Redesigning a minibinder against a prefolding complex chaperone subunit

Target, a prefolding complex chaperone subunit from Kazachstania (possibly one domain of it): MSQPNLIHDLTNSLRSYKTQLDSANQQLAHLERQGKIAELTAKEISSYPTEQVWRSCGRTFILQDKSKYMTDLEHDENIIKDQKKNMTIKQKYLETSVEKVVDNLKQFIDKDSKQ

Starting binder: EEIVEVLRGVTIRARFSEEGGRLRFSFSIDLPDDDELPEELREAFRAANRIADRLIERAREAADDEEARERHISALRLFARTVILQFRIYLEAQ

This is the structural model for those sequences.
Amino acid sequence: MSQPNLIHDLTNSLRSYKTQLDSANQQLAHLERQGKIAELTAKEISSYPTEQVWRSCGRTFILQDKSKYMTDLEHDENIIKDQKKNMTIKQKYLETSVEKVVDNLKQFIDKDSKQ
Amino acid sequence: EEIVEVLRGVTIRARFSEEGGRLRFSFSIDLPDDDELPEELREAFRAANRIADRLIERAREAADDEEARERHISALRLFARTVILQFRIYLEAQ
């Protein structure tokens, strides 16, 4: 016998998973932009001939050792890489969860249909 | 000498010249008639102009040392590239 509360619960789960998936996709897009910015910055300042380069810091600029800045950028790139990896795993889990809820809804509706 | 960067209706000019033996350098920005340059970016641009002013004053105080003047000119060019880079980064992040 069908249970109206089960359909209600599955529909609420679907909405929740889709909201979480949308958030994960937005975060992945953000991380992709941050990675490109870090790469662009490193490429640009590596071409500068001086040992010190200017760096944006909050609402001003500071003079920074180029080697230190390049190290910070490499560290940032590694952090972004790890965050993208983790968020991709979360994205895959959420995609699978959406598929499972959709499948359960379809099976429930098919079982509920009476000859 | 003028470096001009135009992105999304915003124009940044970094102007470097020597008139009558005096070094001149300034940044200027033309904003679109839209009212939204974030406060953080406006503060950074004002800071950039203050830094440029200090660098010019140091170049003027270097007296007649031509080698020191060329180092200051090179530093100003690199600073101008840095300011334009940060603005490009901001626009790319939009």
């Amino acid at each position: 016998m069908s249970q109206p509360n089960l359909i209600h619960d599955l529909t609420n789960s679907l909405r929740s998973y889709k909201t979480q998936l949308d958030s994960a996709n937005q975060q992945l897009a953000h991380l992709e932009r941050q990675g490109k910015i870090a790469e662009l910055t490193a490429k640009e300042i590596s071409s500068y001939p001086t040992e010190q380069v200017w760096r944006s810091c909050g609402r001003t600029f500071i003079l920074q050792d180029k080697s230190k800045y390049m190290t910070d950028l490499e560290h940032d790139e590694n952090i972004i890489k790890d965050q993208k990896k983790n968020m991709t795993i979360k994205q895959k889990y959420l995609e699978t969860s959406v598929e499972k809820v959709v499948d359960n809804l379809k099976q429930f509706i098919d079982k509920d249909s009476k000859q | 000498e003028e470096i001009v960067e135009v992105l999304r209706g915003v124009t940044i000019r970094a102007r470097f010249s020597e008139e009558g033996g005096r070094l001149r350098f300034s940044f200027s920005i033309d904003l679109p008639d839209d009212d939204e340059l974030p406060e953080e970016l406006r503060e950074a641009f004002r800071a950039a102009n203050r830094i440029a002013d200090r660098l010019i004053e140091r170049a003027r105080e270097a007296a007649d040392d031509e080698e020191a003047r060329e180092r200051h000119i090179s530093a100003l060019r690199l600073f101008a590239r840095t300011v334009i880079l940060q603005f490009r980064i901001y626009l790319e992040a939009q």

All structures and binding effects here are computational predictions, not experimental measurements.

Round 1 makes T82->L, I89->D and E92->L in the binder's second helix. T82 rests against target W54 and F61, I89 lies on target I37, and E92 grazes target R33. The changes seem to help predicted binding, and all three enter the reference, the best design so far. L82 now meets target T41, while D89 and L92 keep their predecessors' partners. Binder R77 gains target Y48, binder L78 shifts from target P49 and T50 to E44 and I45, and binder L85 leaves target E44. The helix may be better seated, but no single change can take the credit.

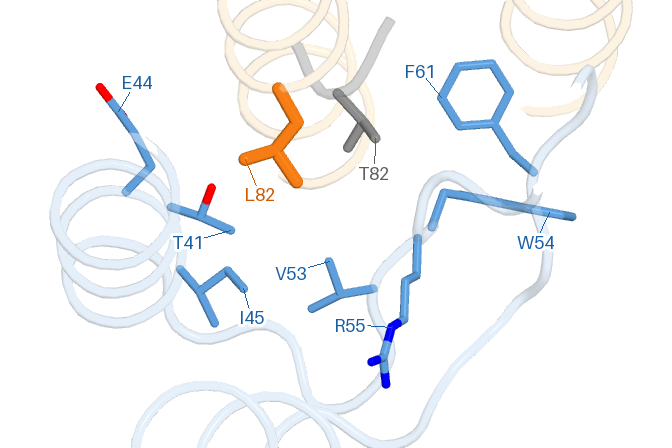
T82->L, with the old side chain in gray, the new one in orange and target residues, including T41, W54 and F61, in blue. Dashes in these pictures mark polar contacts in a single prediction; the text counts only contacts that most of the models share.

Round 2 makes S74->D in the same helix, where the serine only brushes target Y48. The change increases the binder's predicted affinity and joins the reference. D74 sits more fully against Y48, so the slightly larger side chain probably supports this loop tyrosine better.

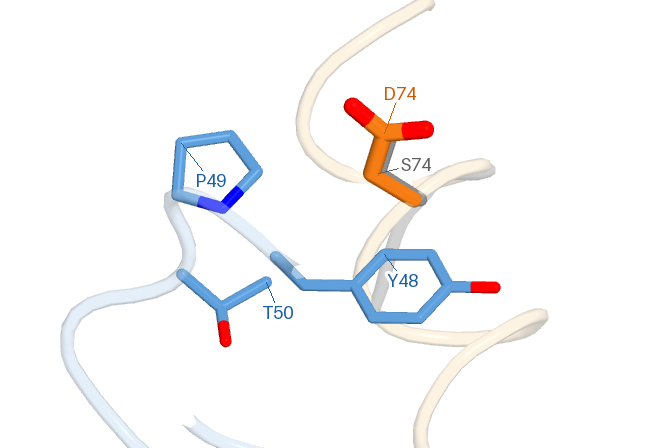
S74->D beside target Y48, P49 and T50.

Round 3 combines A75->Q and L85->I, both in the second helix. A75 is just within reach of target T50, and L85 covers target I37 and L40. The modelled complex is about as stable as before, and the reference stays. Q75 reaches T50 more fully, and I85 keeps both hydrophobic partners. Other contacts form, while binder A47 loses target F61. Added contacts evidently need not add up to a better design.

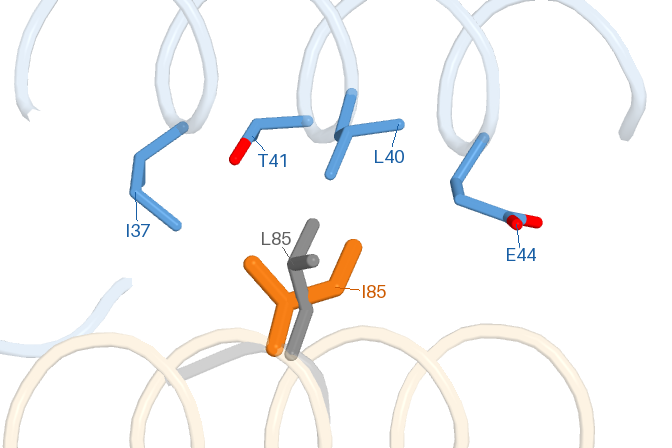
L85->I with target I37, L40, T41 and E44.

Round 4 makes L78->S. This second-helix leucine nestles among target E44, I45, Y48 and V53. Predicted affinity is severely compromised, and the change is dropped. The binder can no longer be placed reliably on the target. A small polar serine probably leaves this largely hydrophobic hollow unfilled.

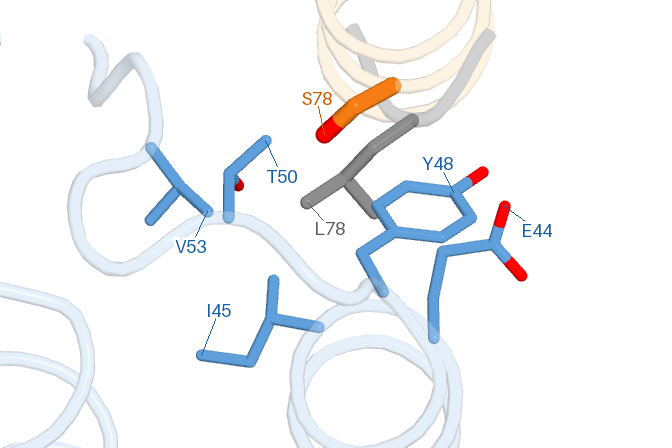
L78->S among target E44, I45, Y48 and V53.

Round 5 makes I51->W, D74->K and R88->I. I51, in the first helix, touches target W54 and F61, D74 leans on target Y48, and R88 skims target L40. This binder is predicted to underperform the reference by a wide margin and is set aside. Its position on the target is uncertain. Tryptophan could crowd the two aromatic rings, and lysine reverses the charge of a helpful aspartate, but the effects cannot be separated.

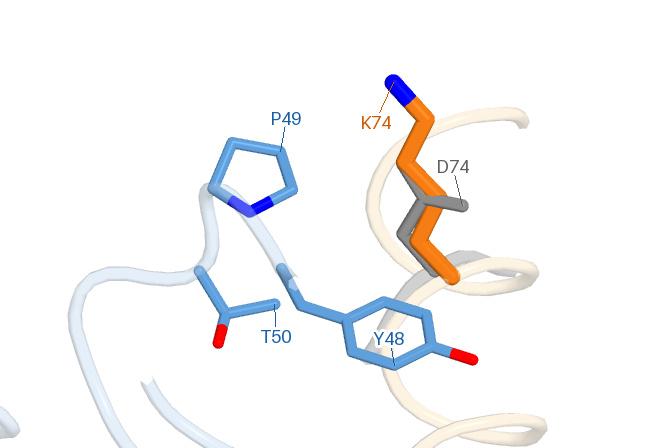
D74->K near target Y48, P49 and T50, with the variant laid onto the earlier design's pose.

Round 6 makes D74->H, L78->A and R88->H. D74 contacts target Y48, L78 fills the hollow beside it, and R88 lightly touches target L40. The variant is predicted to bind far worse and is not kept. No dependable arrangement of the complex emerges. Shortening L78 may be enough to explain this, given round 4, though either histidine could contribute.

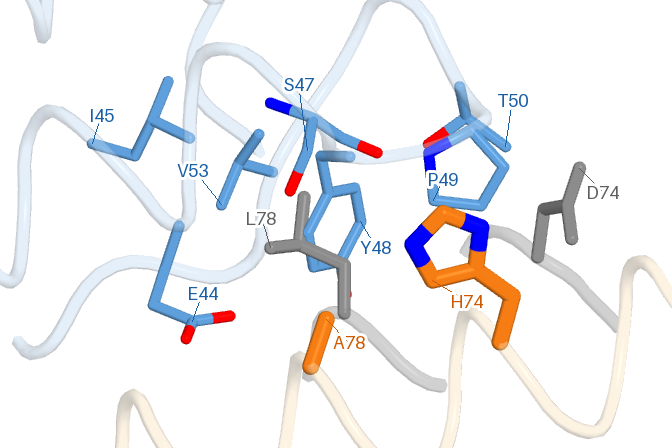
L78->A and D74->H near target E44, I45, Y48 and V53.

Round 7 makes E43->D in the first helix, where the glutamate forms a salt bridge with target R59. The change seems to do nothing to predicted binding, so the reference keeps E43. D43 preserves the bridge, and binder D89 picks up a contact with target R33. The flexible arginine can probably accommodate either length of acid.

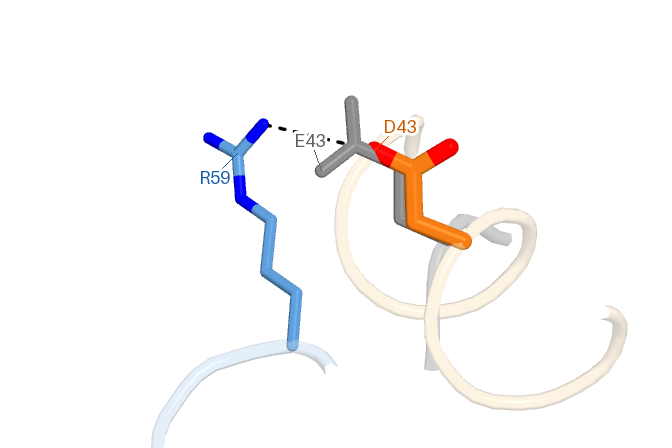
E43->D beside target R59.

Round 8 makes D30->E in the binder's third strand, at a position with no lasting target contact. The change does not appreciably alter computed affinity and is not adopted. E30 also stays clear of the target, as expected for a conservative swap away from the interface.

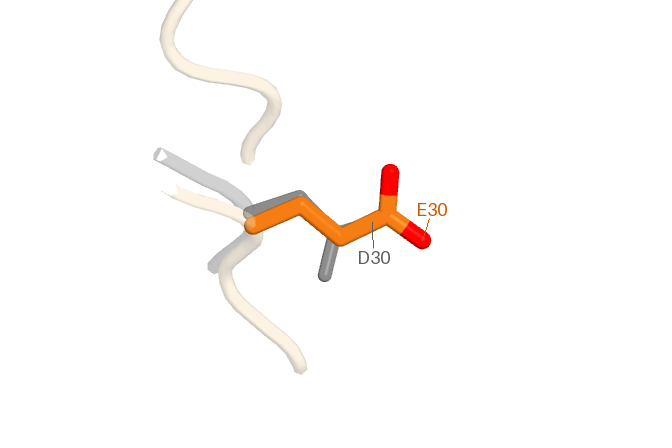
D30->E, with no target residue close enough to be drawn.

Round 9 makes D74->L, A75->L and A93->D along the second helix. D74 lies against target Y48, while A75 and A93 make glancing contact with target T50 and R33, respectively. Together they are predicted to destabilize the complex greatly, and none is retained. The model finds no convincing placement for the binder. Replacing D74 is a suspect, as in rounds 5 and 6, but each time other changes accompany it.

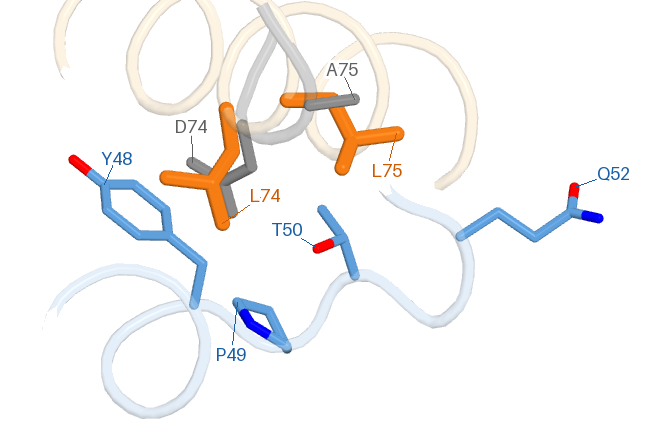
A75->L and D74->L near target Y48, P49, T50 and Q52, with the variant laid onto the earlier design's pose.

Round 10 makes E40->Y in the first helix, where the glutamate rests against target R59. Predicted affinity is compromised, and E40 stays. Y40 still touches R59, while binder A47 loses target F61. That contact also disappears in round 3 without a net cost, so removing a negative charge beside the arginine is the likelier cause.

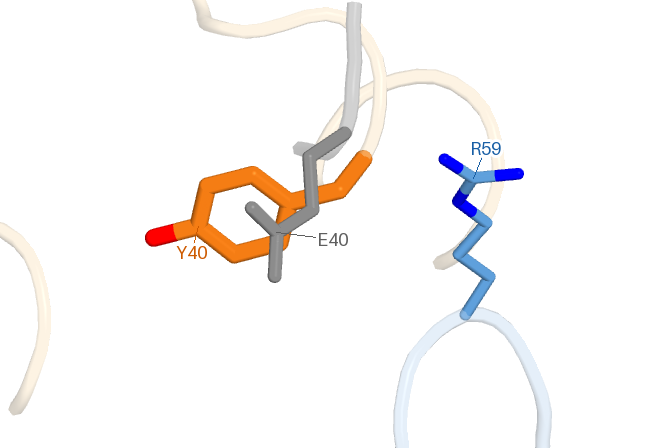
E40->Y beside target R59.

Round 11 makes A44->G, A48->S and L78->N. In the first helix, binder A44 brushes target R59 and F61, and binder A48 sits on F61. L78 contacts target E44, I45, Y48 and V53. This binder falls far short of the reference in predicted binding and is discarded. How it would dock is unresolved. Polar asparagine probably suits the hollow as poorly as serine does, while glycine may loosen the first helix and S48 puts a hydroxyl by an aromatic ring.

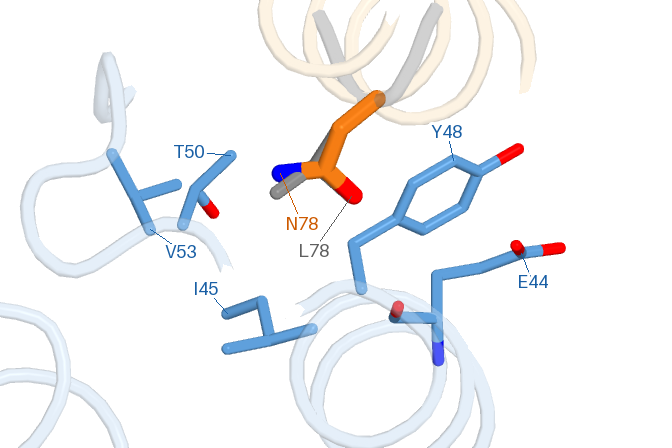
L78->N among target E44, I45, Y48 and V53, with the variant laid onto the earlier design's pose.

Round 12 pairs L85->M with D89->L in the second helix. L85 touches target I37 and L40, and D89 also touches I37. The variant is expected to bind much worse, leaving the reference as it is. M85 moves to target T41 and E44, while L89 stays on I37. Binder L82 loses T41, and binder A47 loses target F61. Methionine may abandon a useful hydrophobic patch and displace L82, although losing the acid near target R33 could also matter.

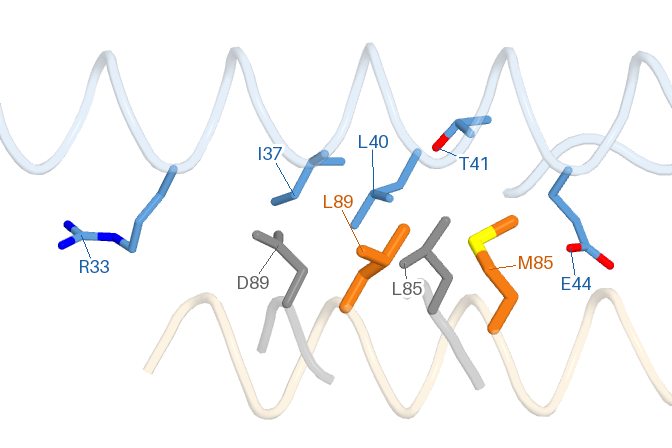
L85->M and D89->L with target R33, I37, L40, T41 and E44.

Round 13 makes R77->F in the second helix, where the arginine lies along target Y48. The change seems to hurt predicted binding badly and is rejected. The variant has no trustworthy bound position. A rigid ring may be unable to follow the tyrosine as a long, flexible cation can, but the contacts do not establish the cause.

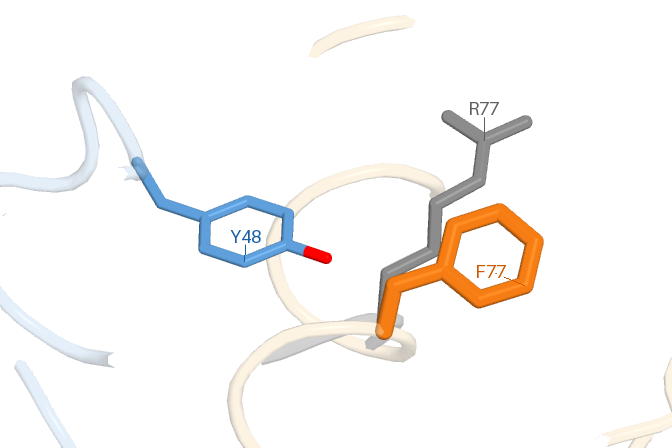
R77->F beside target Y48, with the variant laid onto the earlier design's pose.

Round 14 makes A44->W and I51->V in the first helix. A44 only just reaches target R59 and F61, and I51 contacts target W54 and F61. The pair increases predicted affinity, and both changes enter the reference. W44 lies against R59 and F61 and hydrogen-bonds to target S56, while V51 keeps both aromatic partners. Binder E40 gains a salt bridge with R59, and binder R54 and L55 now reach target W54. The indole plausibly fills unused space while the smaller valine lets the helix settle closer, though neither change is tried alone.

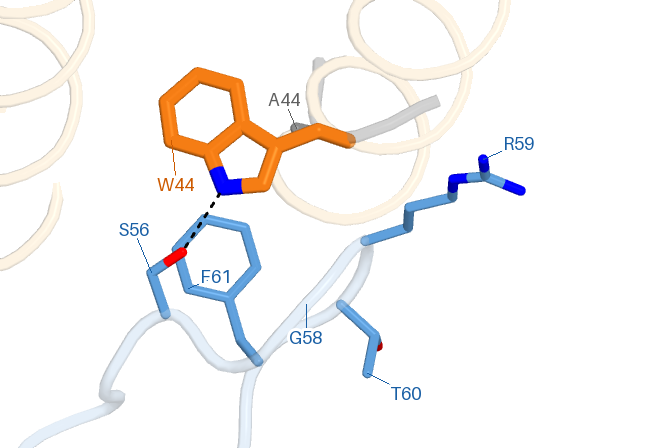
A44->W with target S56, G58, R59, T60 and F61.

Round 15 makes E40->D in the first helix, where the glutamate now pairs with target R59. The modelled stability of the complex is essentially unchanged, and the reference keeps E40. D40 maintains the salt bridge. Together with round 10, this suggests that charge matters more here than length.

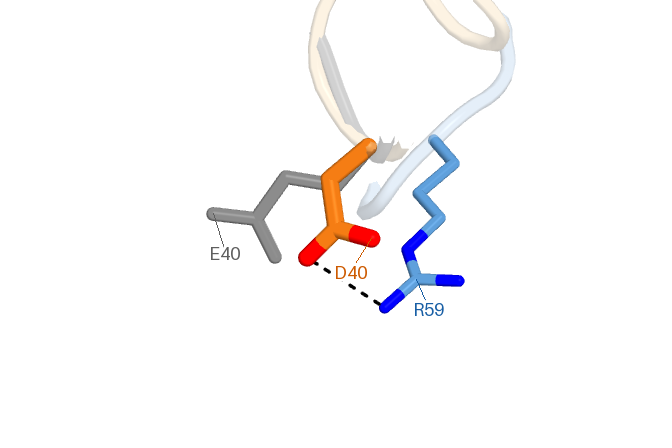
E40->D beside target R59.

Round 16 tries E43->D on the W44-containing reference, in which E43 still forms a salt bridge with target R59. Predicted affinity is about the same, and the change is not carried forward. D43 holds the bridge, while binder E40 loses its own. One direct bridge may be enough when a second acid remains nearby.

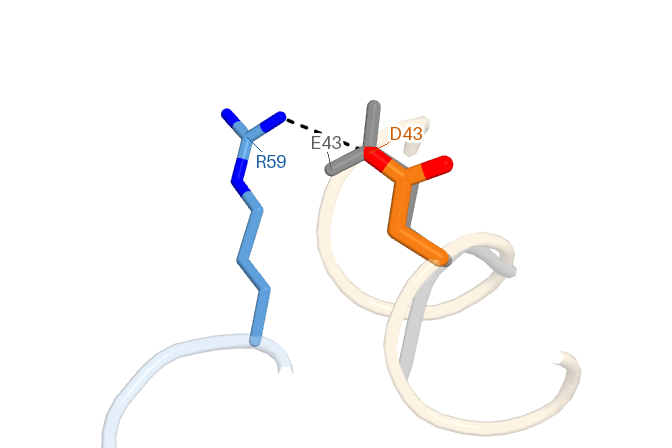
E43->D next to target R59.

The best design is the reference from round 14, carrying A44->W, I51->V, S74->D, T82->L, I89->D and E92->L. It is predicted to bind far better than the starting binder, with a confidently modelled interface.

Final binder: EEIVEVLRGVTIRARFSEEGGRLRFSFSIDLPDDDELPEELREWFRAANRVADRLIERAREAADDEEARERHIDALRLFARLVILQFRDYLLAQ

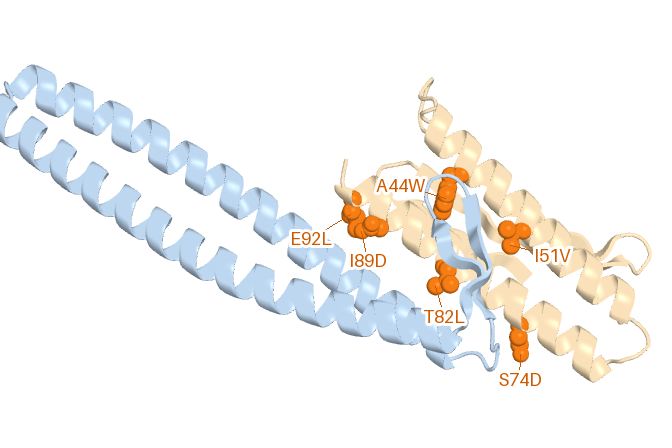
The whole final complex, with the target in pale blue, the binder in pale orange and the side chains that differ from the start as orange spheres.

Against this target, the predictions favor two helices with a hydrophobic center and charged edges. On the binder's second helix, L78 fills the hollow formed by target E44, I45, Y48 and V53, with D74, R77 and R81 around Y48 and R81 also forming a salt bridge to E44. Binder L82 and L85 (or I85) cover the target helix from I37 to E44, and D89 pairs with target R33. The target's aromatic W54 and F61 are covered by nonpolar binder residues W44, A47, A48, V51, L55, F79 and V83, with W44 also bonding to target S56. Target R59 favors acids of either length at binder positions 40 and 43.

The predictions argue most clearly against small or polar residues at binder position 78, phenylalanine at 77 and tyrosine at 40. Replacing D74, putting tryptophan at 51 and pairing M85 with L89 also look risky, though that evidence comes only from combined changes.